Substitutions in a nanobody directed against a Lewinella DUF4286 protein

The starting design was a 116-residue nanobody with no well-defined position on its target, a DUF4286 family protein from Lewinella sp. W8. All structures and effects on binding were computed from a model of the interface, not measured. Residues are numbered sequentially along each chain, not by antibody convention.

Target sequence: MSCLILWGKEPTIVGKLSNVRNKPLRMILYEVTVTVTEPQLEEKWLHWMKTVHIPDLLKTGLISSFDVKRLLEVDTLTYCFTYHFPDLRSYEAYREQHAPRLQQDTLDNFPNQLRASRRLFELM

Starting nanobody: EVQLVESGGGLVQAGGSLRLFCAASGFTFSDYIDAWLRQAPGKRREWVALILSDGSTLYADSVKDRFTISRDNAKNTVSLQMNSLKPEDTAIYFCARFAIGRPMLWGQGTQVTVSS

The predicted pose of the binder on its target:
Amino acid sequence: MSCLILWGKEPTIVGKLSNVRNKPLRMILYEVTVTVTEPQLEEKWLHWMKTVHIPDLLKTGLISSFDVKRLLEVDTLTYCFTYHFPDLRSYEAYREQHAPRLQQDTLDNFPNQLRASRRLFELM
Amino acid sequence: EVQLVESGGGLVQAGGSLRLFCAASGFTFSDYIDAWLRQAPGKRREWVALILSDGSTLYADSVKDRFTISRDNAKNTVSLQMNSLKPEDTAIYFCARFAIGRPMLWGQGTQVTVSS
Repeated sequence: MSCLILWGKEPTIVGKLSNVRNKPLRMILYEVTVTVTEPQLEEKWLHWMKTVHIPDLLKTGLISSFDVKRLLEVDTLTYCFTYHFPDLRSYEAYREQHAPRLQQDTLDNFPNQLRASRRLFELM
Repeated sequence: EVQLVESGGGLVQAGGSLRLFCAASGFTFSDYIDAWLRQAPGKRREWVALILSDGSTLYADSVKDRFTISRDNAKNTVSLQMNSLKPEDTAIYFCARFAIGRPMLWGQGTQVTVSS
């Protein structure tokens, strides 16, 4: 049950952002928070992230930057991946053309082993 | 402050070779990925080659066996040897560095033009 929540749908941007074709573009931050459910999986998962998943994300050509942080002062092994897109159009291309396959690759390699949540921000 | 500066671009005949360099200055991390990407006129920027923190390399299918990425940690440089160049390789080439805990860094780009 809880594992189905880990792969929730990509956030959808609604409202006025879709109407700013001629306005200054703002960066979009796509944040994925991942908790590793069993400590012994952390090393294998981080290795896969570094050698397979992050390279696949970079190969889309849509990401201008990213950072990875580990959550401190908690009992969980929780990481935050924030992917920076130069504009909304780049994020939408990622969501429509790449995200389903990339998310399925994670599920195929780590079934029921990760919990994830996703948020979307505009950098003001 | 870390900066990436590309060099080595230019005009070359089809079938020829060029070597691109990317000099990194400032602070470095031990766990980062270096990359070359390119952007041809009217096309999306595409990745070309990656060198991972453990030294392993990955290439786009279009350049595999023709291009070689390498890294010199002592000089803090990344290079791209490009052999058997084709007109389709004409693009602005960018180096990039990804480090966990840091925003991605980009160079300003260097032009490569391959004439037939």

The CDR1 substitution D31→T reduced predicted binding. It exchanged a negative charge for a small hydroxyl side chain, but neither version was placed reliably enough for contacts to explain the loss.

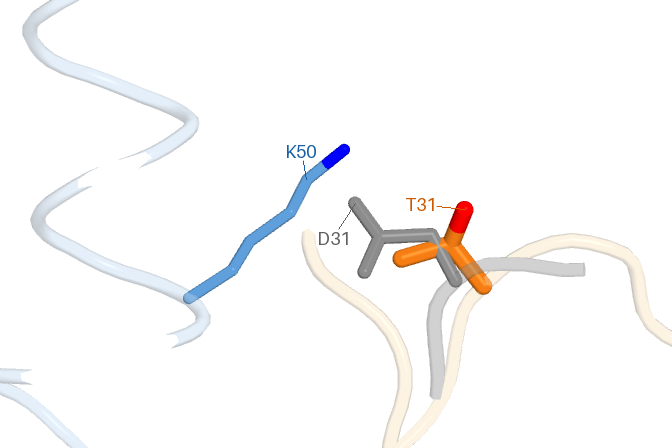
D31→T near target K50, with the old side chain gray, the new one orange and the target blue. Dashes in these pictures mark polar contacts in a single prediction; some don't hold up in repeat predictions, and the text doesn't count them.

L50→V, in CDR2, was also expected to hurt. The hydrophobic side chain became shorter, and the nanobody's placement stayed uncertain.

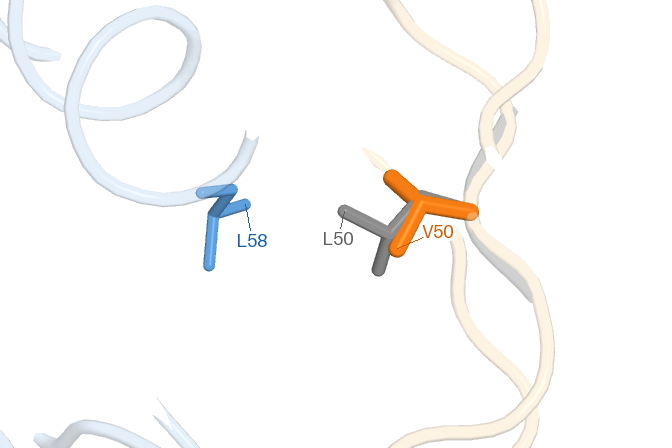
Nanobody L50→V near target L58.

With D31→N/R102→N, predicted binding was again weaker. Replacing charges in CDR1 and CDR3 with neutral amides produced no defined interface, and the starting design remained the current lead, the parent and reference for each new mutant.

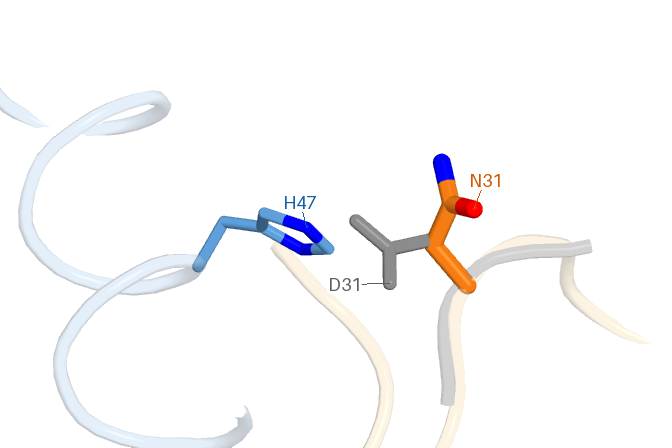
D31→N near target H47.

The CDR3 mutant A99→S/P103→G improved predicted binding and became the current lead. The nanobody now took up a definite position, with S99 grazing target F66 and G103 grazing target F66 and D67. Such light contacts suggested an effect on loop shape, perhaps from freeing the backbone of proline's ring, although neither substitution was tested alone.

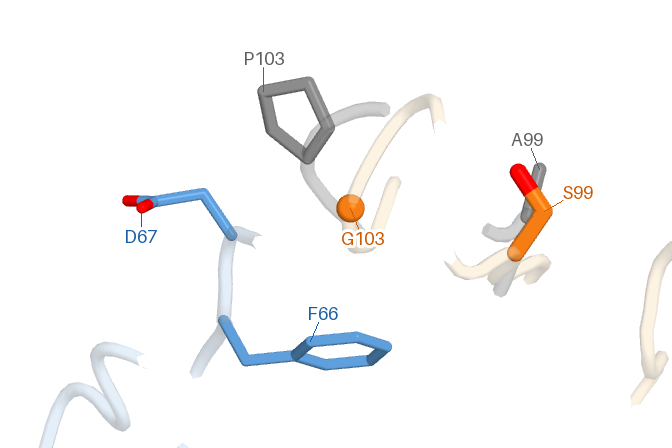
A99→S/P103→G with target F66 and D67.

S99→R weakened predicted binding. Serine had only brushed target F66, yet with arginine the nanobody lost its defined placement, possibly because the loop could not accommodate a long, charged side chain there.

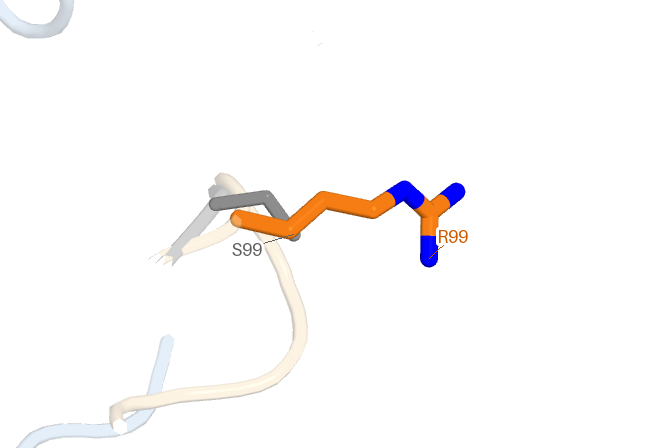
S99→R, with no target residue near enough to draw.

Predicted binding was essentially unchanged by F98→L in CDR3, which was not kept. Phenylalanine had lain against target I54, L58 and F66, whereas leucine reached only F66. The nanobody shifted, losing hydrogen bonds from its W47 and M104 to the backbone of target K59 and F66, respectively, and the contact of its W106 with target S64. The contacts did not explain why these losses were tolerated.

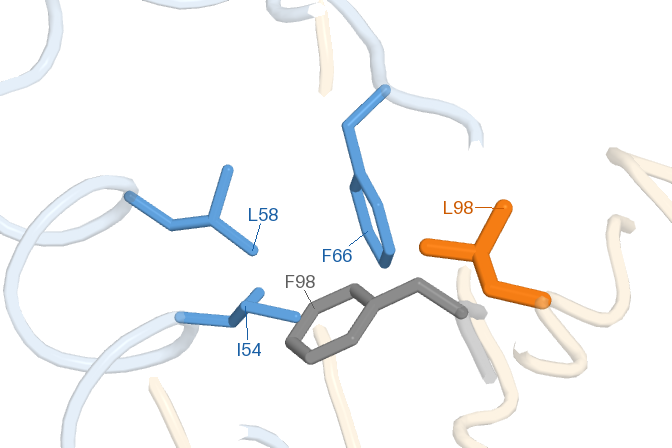
F98→L with target I54, L58 and F66.

S99→G/G103→K was expected to hurt. The light contacts with target F66 and D67 gave way to an uncertain placement. Added flexibility at nanobody position 99, or bulk and charge at 103, may have disturbed CDR3.

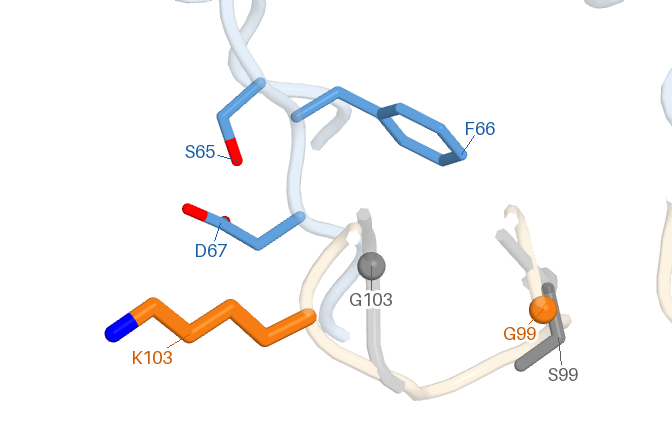
S99→G/G103→K with target S65, F66 and D67.

I100→F, in CDR3, strengthened predicted binding and was carried forward. Isoleucine had contacted target K50 and V68, and the larger ring additionally reached L46 and I54 on the target helix. Nanobody I33 also met target I54. The broader hydrophobic coverage plausibly outweighed the loss of the nanobody's W47 hydrogen bond and of packing by its F98 on target L58 and its M104 on target F66.

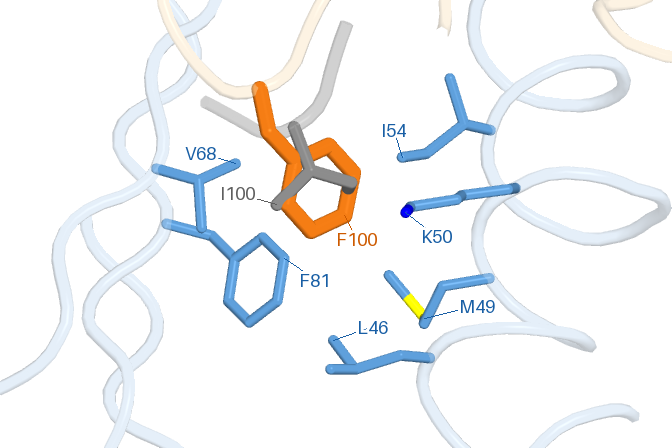
I100→F with target L46, M49, K50, I54, V68 and F81.

F98→I/G103→V sharply reduced predicted binding. Nanobody F98 had rested on target I54 and F66, with G103 skimming target F66 and D67, but the mutant had no reliable placement. Both new side chains branch close to the backbone, and either could have distorted CDR3.

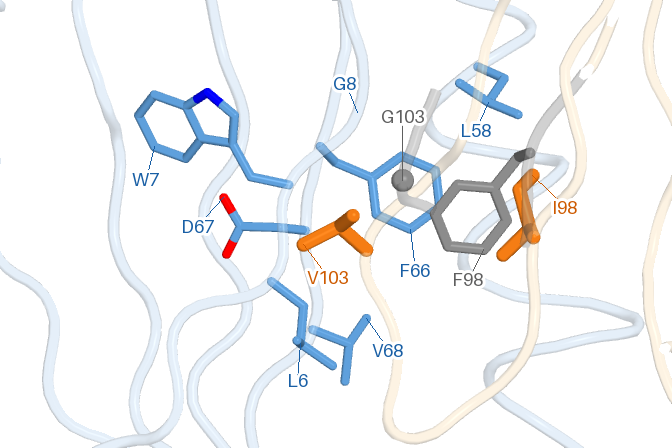
F98→I/G103→V with target residues including L58, F66, D67 and V68.

Predicted binding was also far weaker for F100→S/M104→L. In the current lead, F100 covered target L46, K50, I54 and V68, while M104 in CDR3 lay against target L58 and S65 and made a main-chain hydrogen bond with target F66. The mutant no longer docked convincingly. A small polar serine probably suited that nonpolar patch poorly, although the branched leucine may have contributed too.

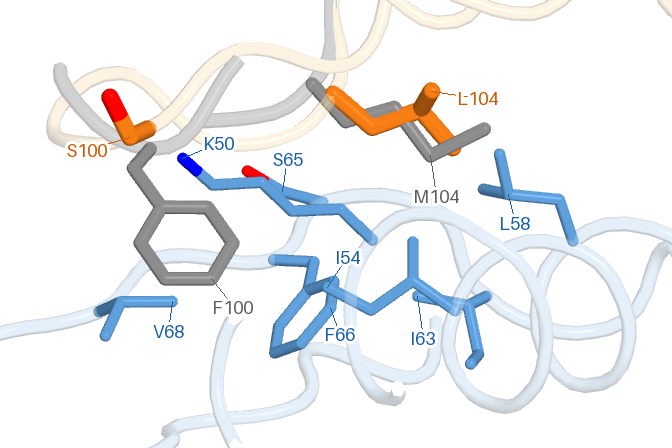
F100→S/M104→L with target residues including K50, I54, L58, S65 and F66.

The CDR2 substitution L58→E was expected to help, and it joined the current lead. Leucine had only skirted target P55 and K59, whereas glutamate formed a salt bridge with K59, the likely source of the gain. Nanobody F98 regained target L58, and F100 reached target F81, while nanobody I33, L50 and L52 lost their packing against target I54, P55 and T51, respectively.

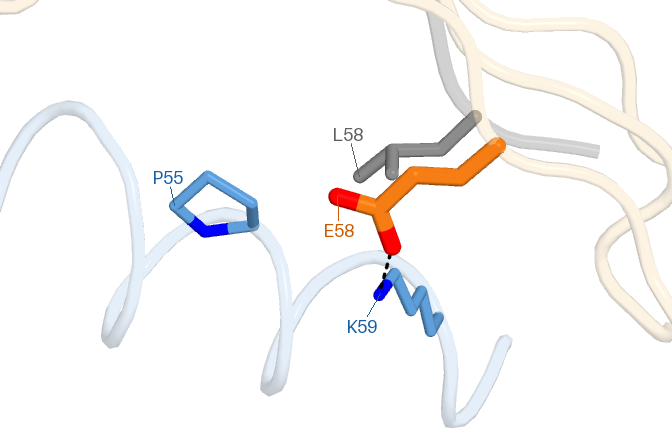
Nanobody L58→E with target P55 and K59.

F100→L/R102→F improved predicted binding, and both substitutions were retained. Leucine kept target L46 and K50 but gave up I54, V68 and F81, and neither residue at nanobody position 102 touched the target consistently. The contacts therefore did not account for the improvement.

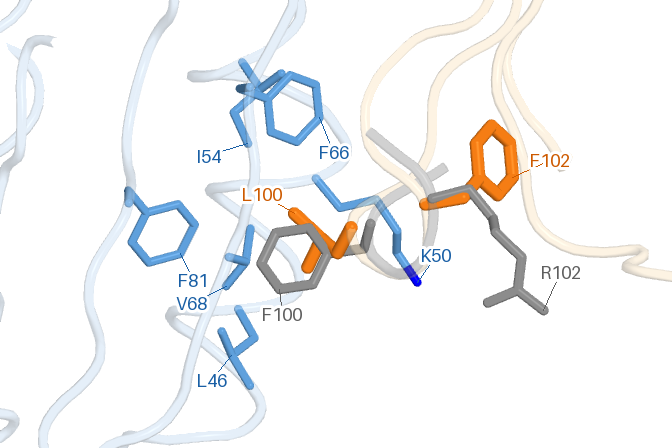
F100→L/R102→F with target L46, K50, I54, F66, V68 and F81.

S30→D left predicted binding about the same and was not adopted. This CDR1 position made no lasting contact before or after, so the added charge apparently had no partner.

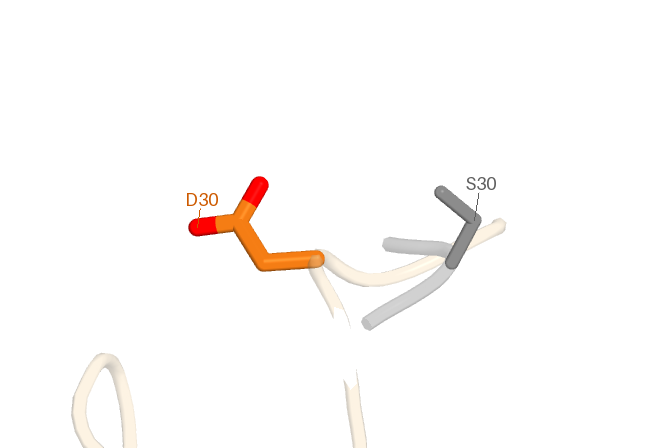
S30→D, with no target residue near enough to draw.

I33→T/L100→F likewise made little difference to predicted binding and was set aside. In CDR1, threonine lost isoleucine's faint contacts with target K50 and P55. The restored phenylalanine spread over target M49, K50, I54, V68 and F81, and nanobody M104 gained a backbone hydrogen bond to target S65. The substitutions could have been individually neutral or have offset each other.

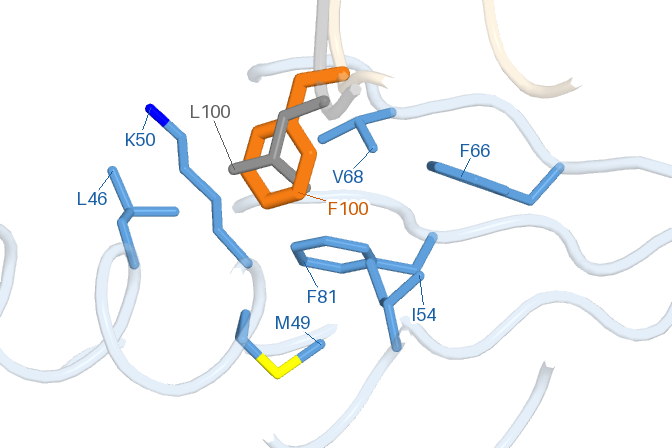
L100→F with target residues including M49, K50, I54, V68 and F81.

M104→S made predicted binding much weaker. Methionine had spanned target L58, I63, S65 and F66, while serine retained only S65. Nanobody L37 also lost target L58, and nanobody F98 lost target I54 and P55, although nanobody I33 gained P55. The long, flexible, nonpolar methionine thus appeared to fill the space between the target's helix and strand and to support the packing around it.

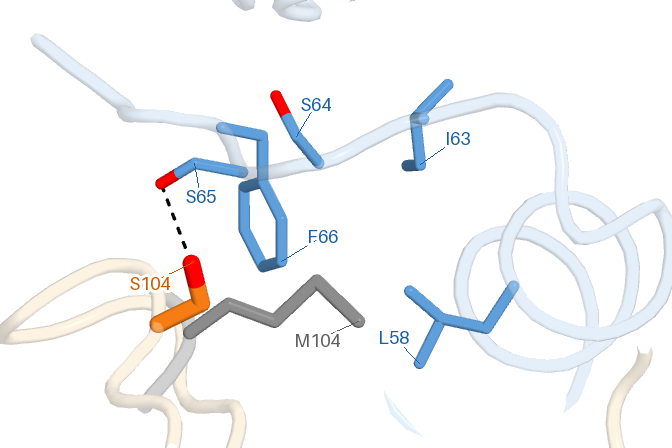
M104→S with target L58, I63, S64, S65 and F66.

After L100→V, predicted binding was about unchanged, and leucine stayed. Valine kept target K50 and traded target L46 for V68, suggesting that this site accepted different hydrophobic shapes.

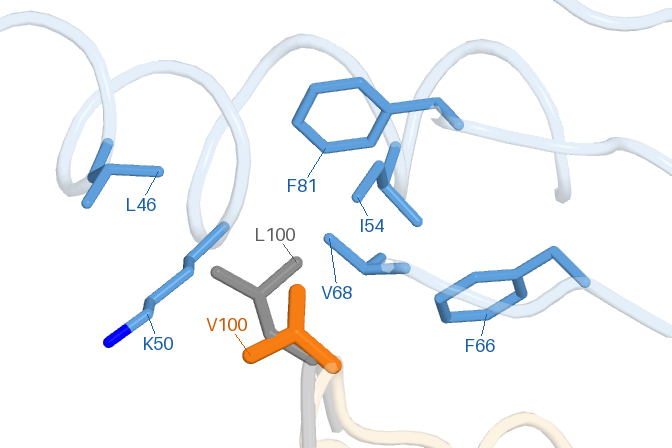
L100→V with target residues including L46, K50 and V68.

F98→Y/S99→T was expected to hurt greatly. Tyrosine preserved the ring's contacts with target I54, P55, L58 and F66 and added a hydrogen bond to the backbone of target K50, while threonine, like serine, grazed target F66. The nanobody shifted, bringing its I33 against target K50 and its R44 into a hydrogen bond with target S90. These added contacts did not explain the loss. A hydroxyl may have been costly in nonpolar surroundings, or threonine's branching may have strained the loop.

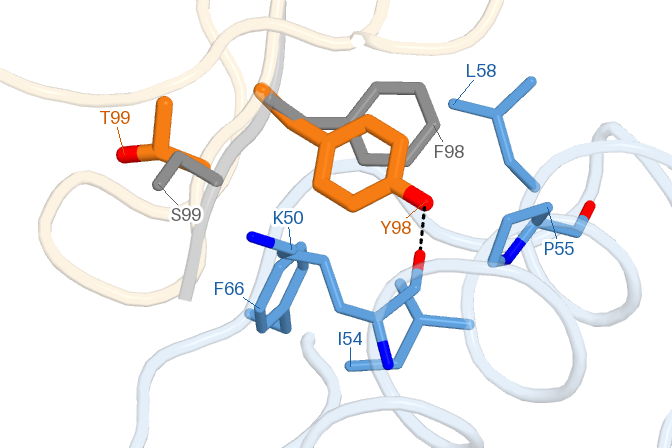
F98→Y/S99→T with target K50, I54, P55, L58 and F66.

L100→F alone had no appreciable effect on predicted binding and was not kept. Where leucine contacted target L46 and K50, the ring covered target M49, K50, I54, F66, V68 and F81. Nanobody M104 gained a backbone hydrogen bond to target S65, and nanobody L37 lost target L58. Because leucine and phenylalanine fared alike here, the earlier gain from F100→L/R102→F probably came from R102→F, perhaps through loop conformation or the removal of a positive charge.

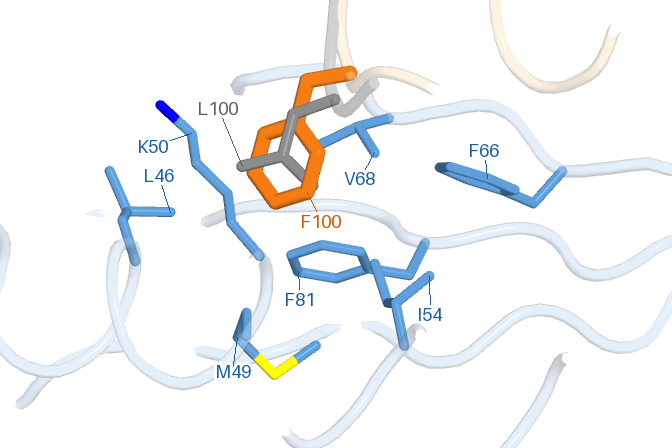
L100→F with target L46, M49, K50, I54, F66, V68 and F81.

The best design overall was L58→E/A99→S/I100→L/R102→F/P103→G, with a confidently modelled interface and far stronger predicted binding than the starting nanobody.

Final sequence: EVQLVESGGGLVQAGGSLRLFCAASGFTFSDYIDAWLRQAPGKRREWVALILSDGSTEYADSVKDRFTISRDNAKNTVSLQMNSLKPEDTAIYFCARFSLGFGMLWGQGTQVTVSS

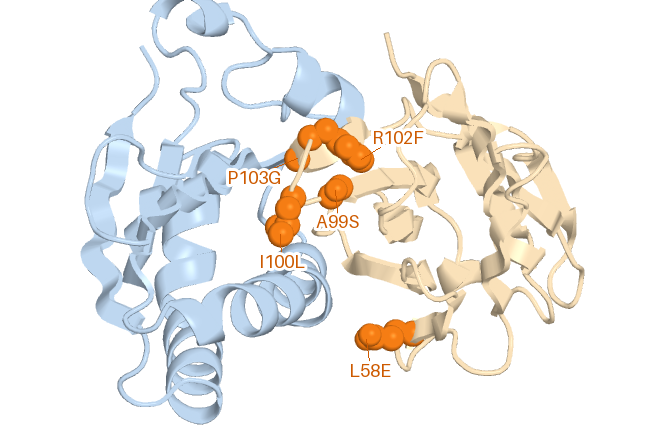
The final complex, with the target pale blue, the nanobody pale orange and the side chains that differ from the start as orange spheres.

Taken together, the predictions favored a hydrophobic CDR3 laid across the target's helix and neighboring strand. At its center were a nonpolar residue at position 98, where phenylalanine met target I54, P55, L58 and F66, and a long methionine at 104 against target L58, I63, S65 and F66. Nanobody position 100, beside target K50, accepted leucine, valine or phenylalanine. Around this core, the predictions favored acidic side chains facing lysines, with nanobody D31 paired to target K50 and nanobody E58 to target K59. The nanobody's L37 rested on target L58, its W47 and L50 lay against target K59, and its W106 hydrogen-bonded to the backbone of target S64.

Within CDR3, the predictions also preferred serine at 99, glycine at 103 and probably phenylalanine at 102, despite little or no direct contact. They disfavored removing the nanobody's charge at 31, shortening its L50, placing arginine at 99 and, especially, reducing M104 to serine. Combinations that put bulk at 103, serine at 100, or tyrosine at 98 beside threonine at 99 were also expected to hurt.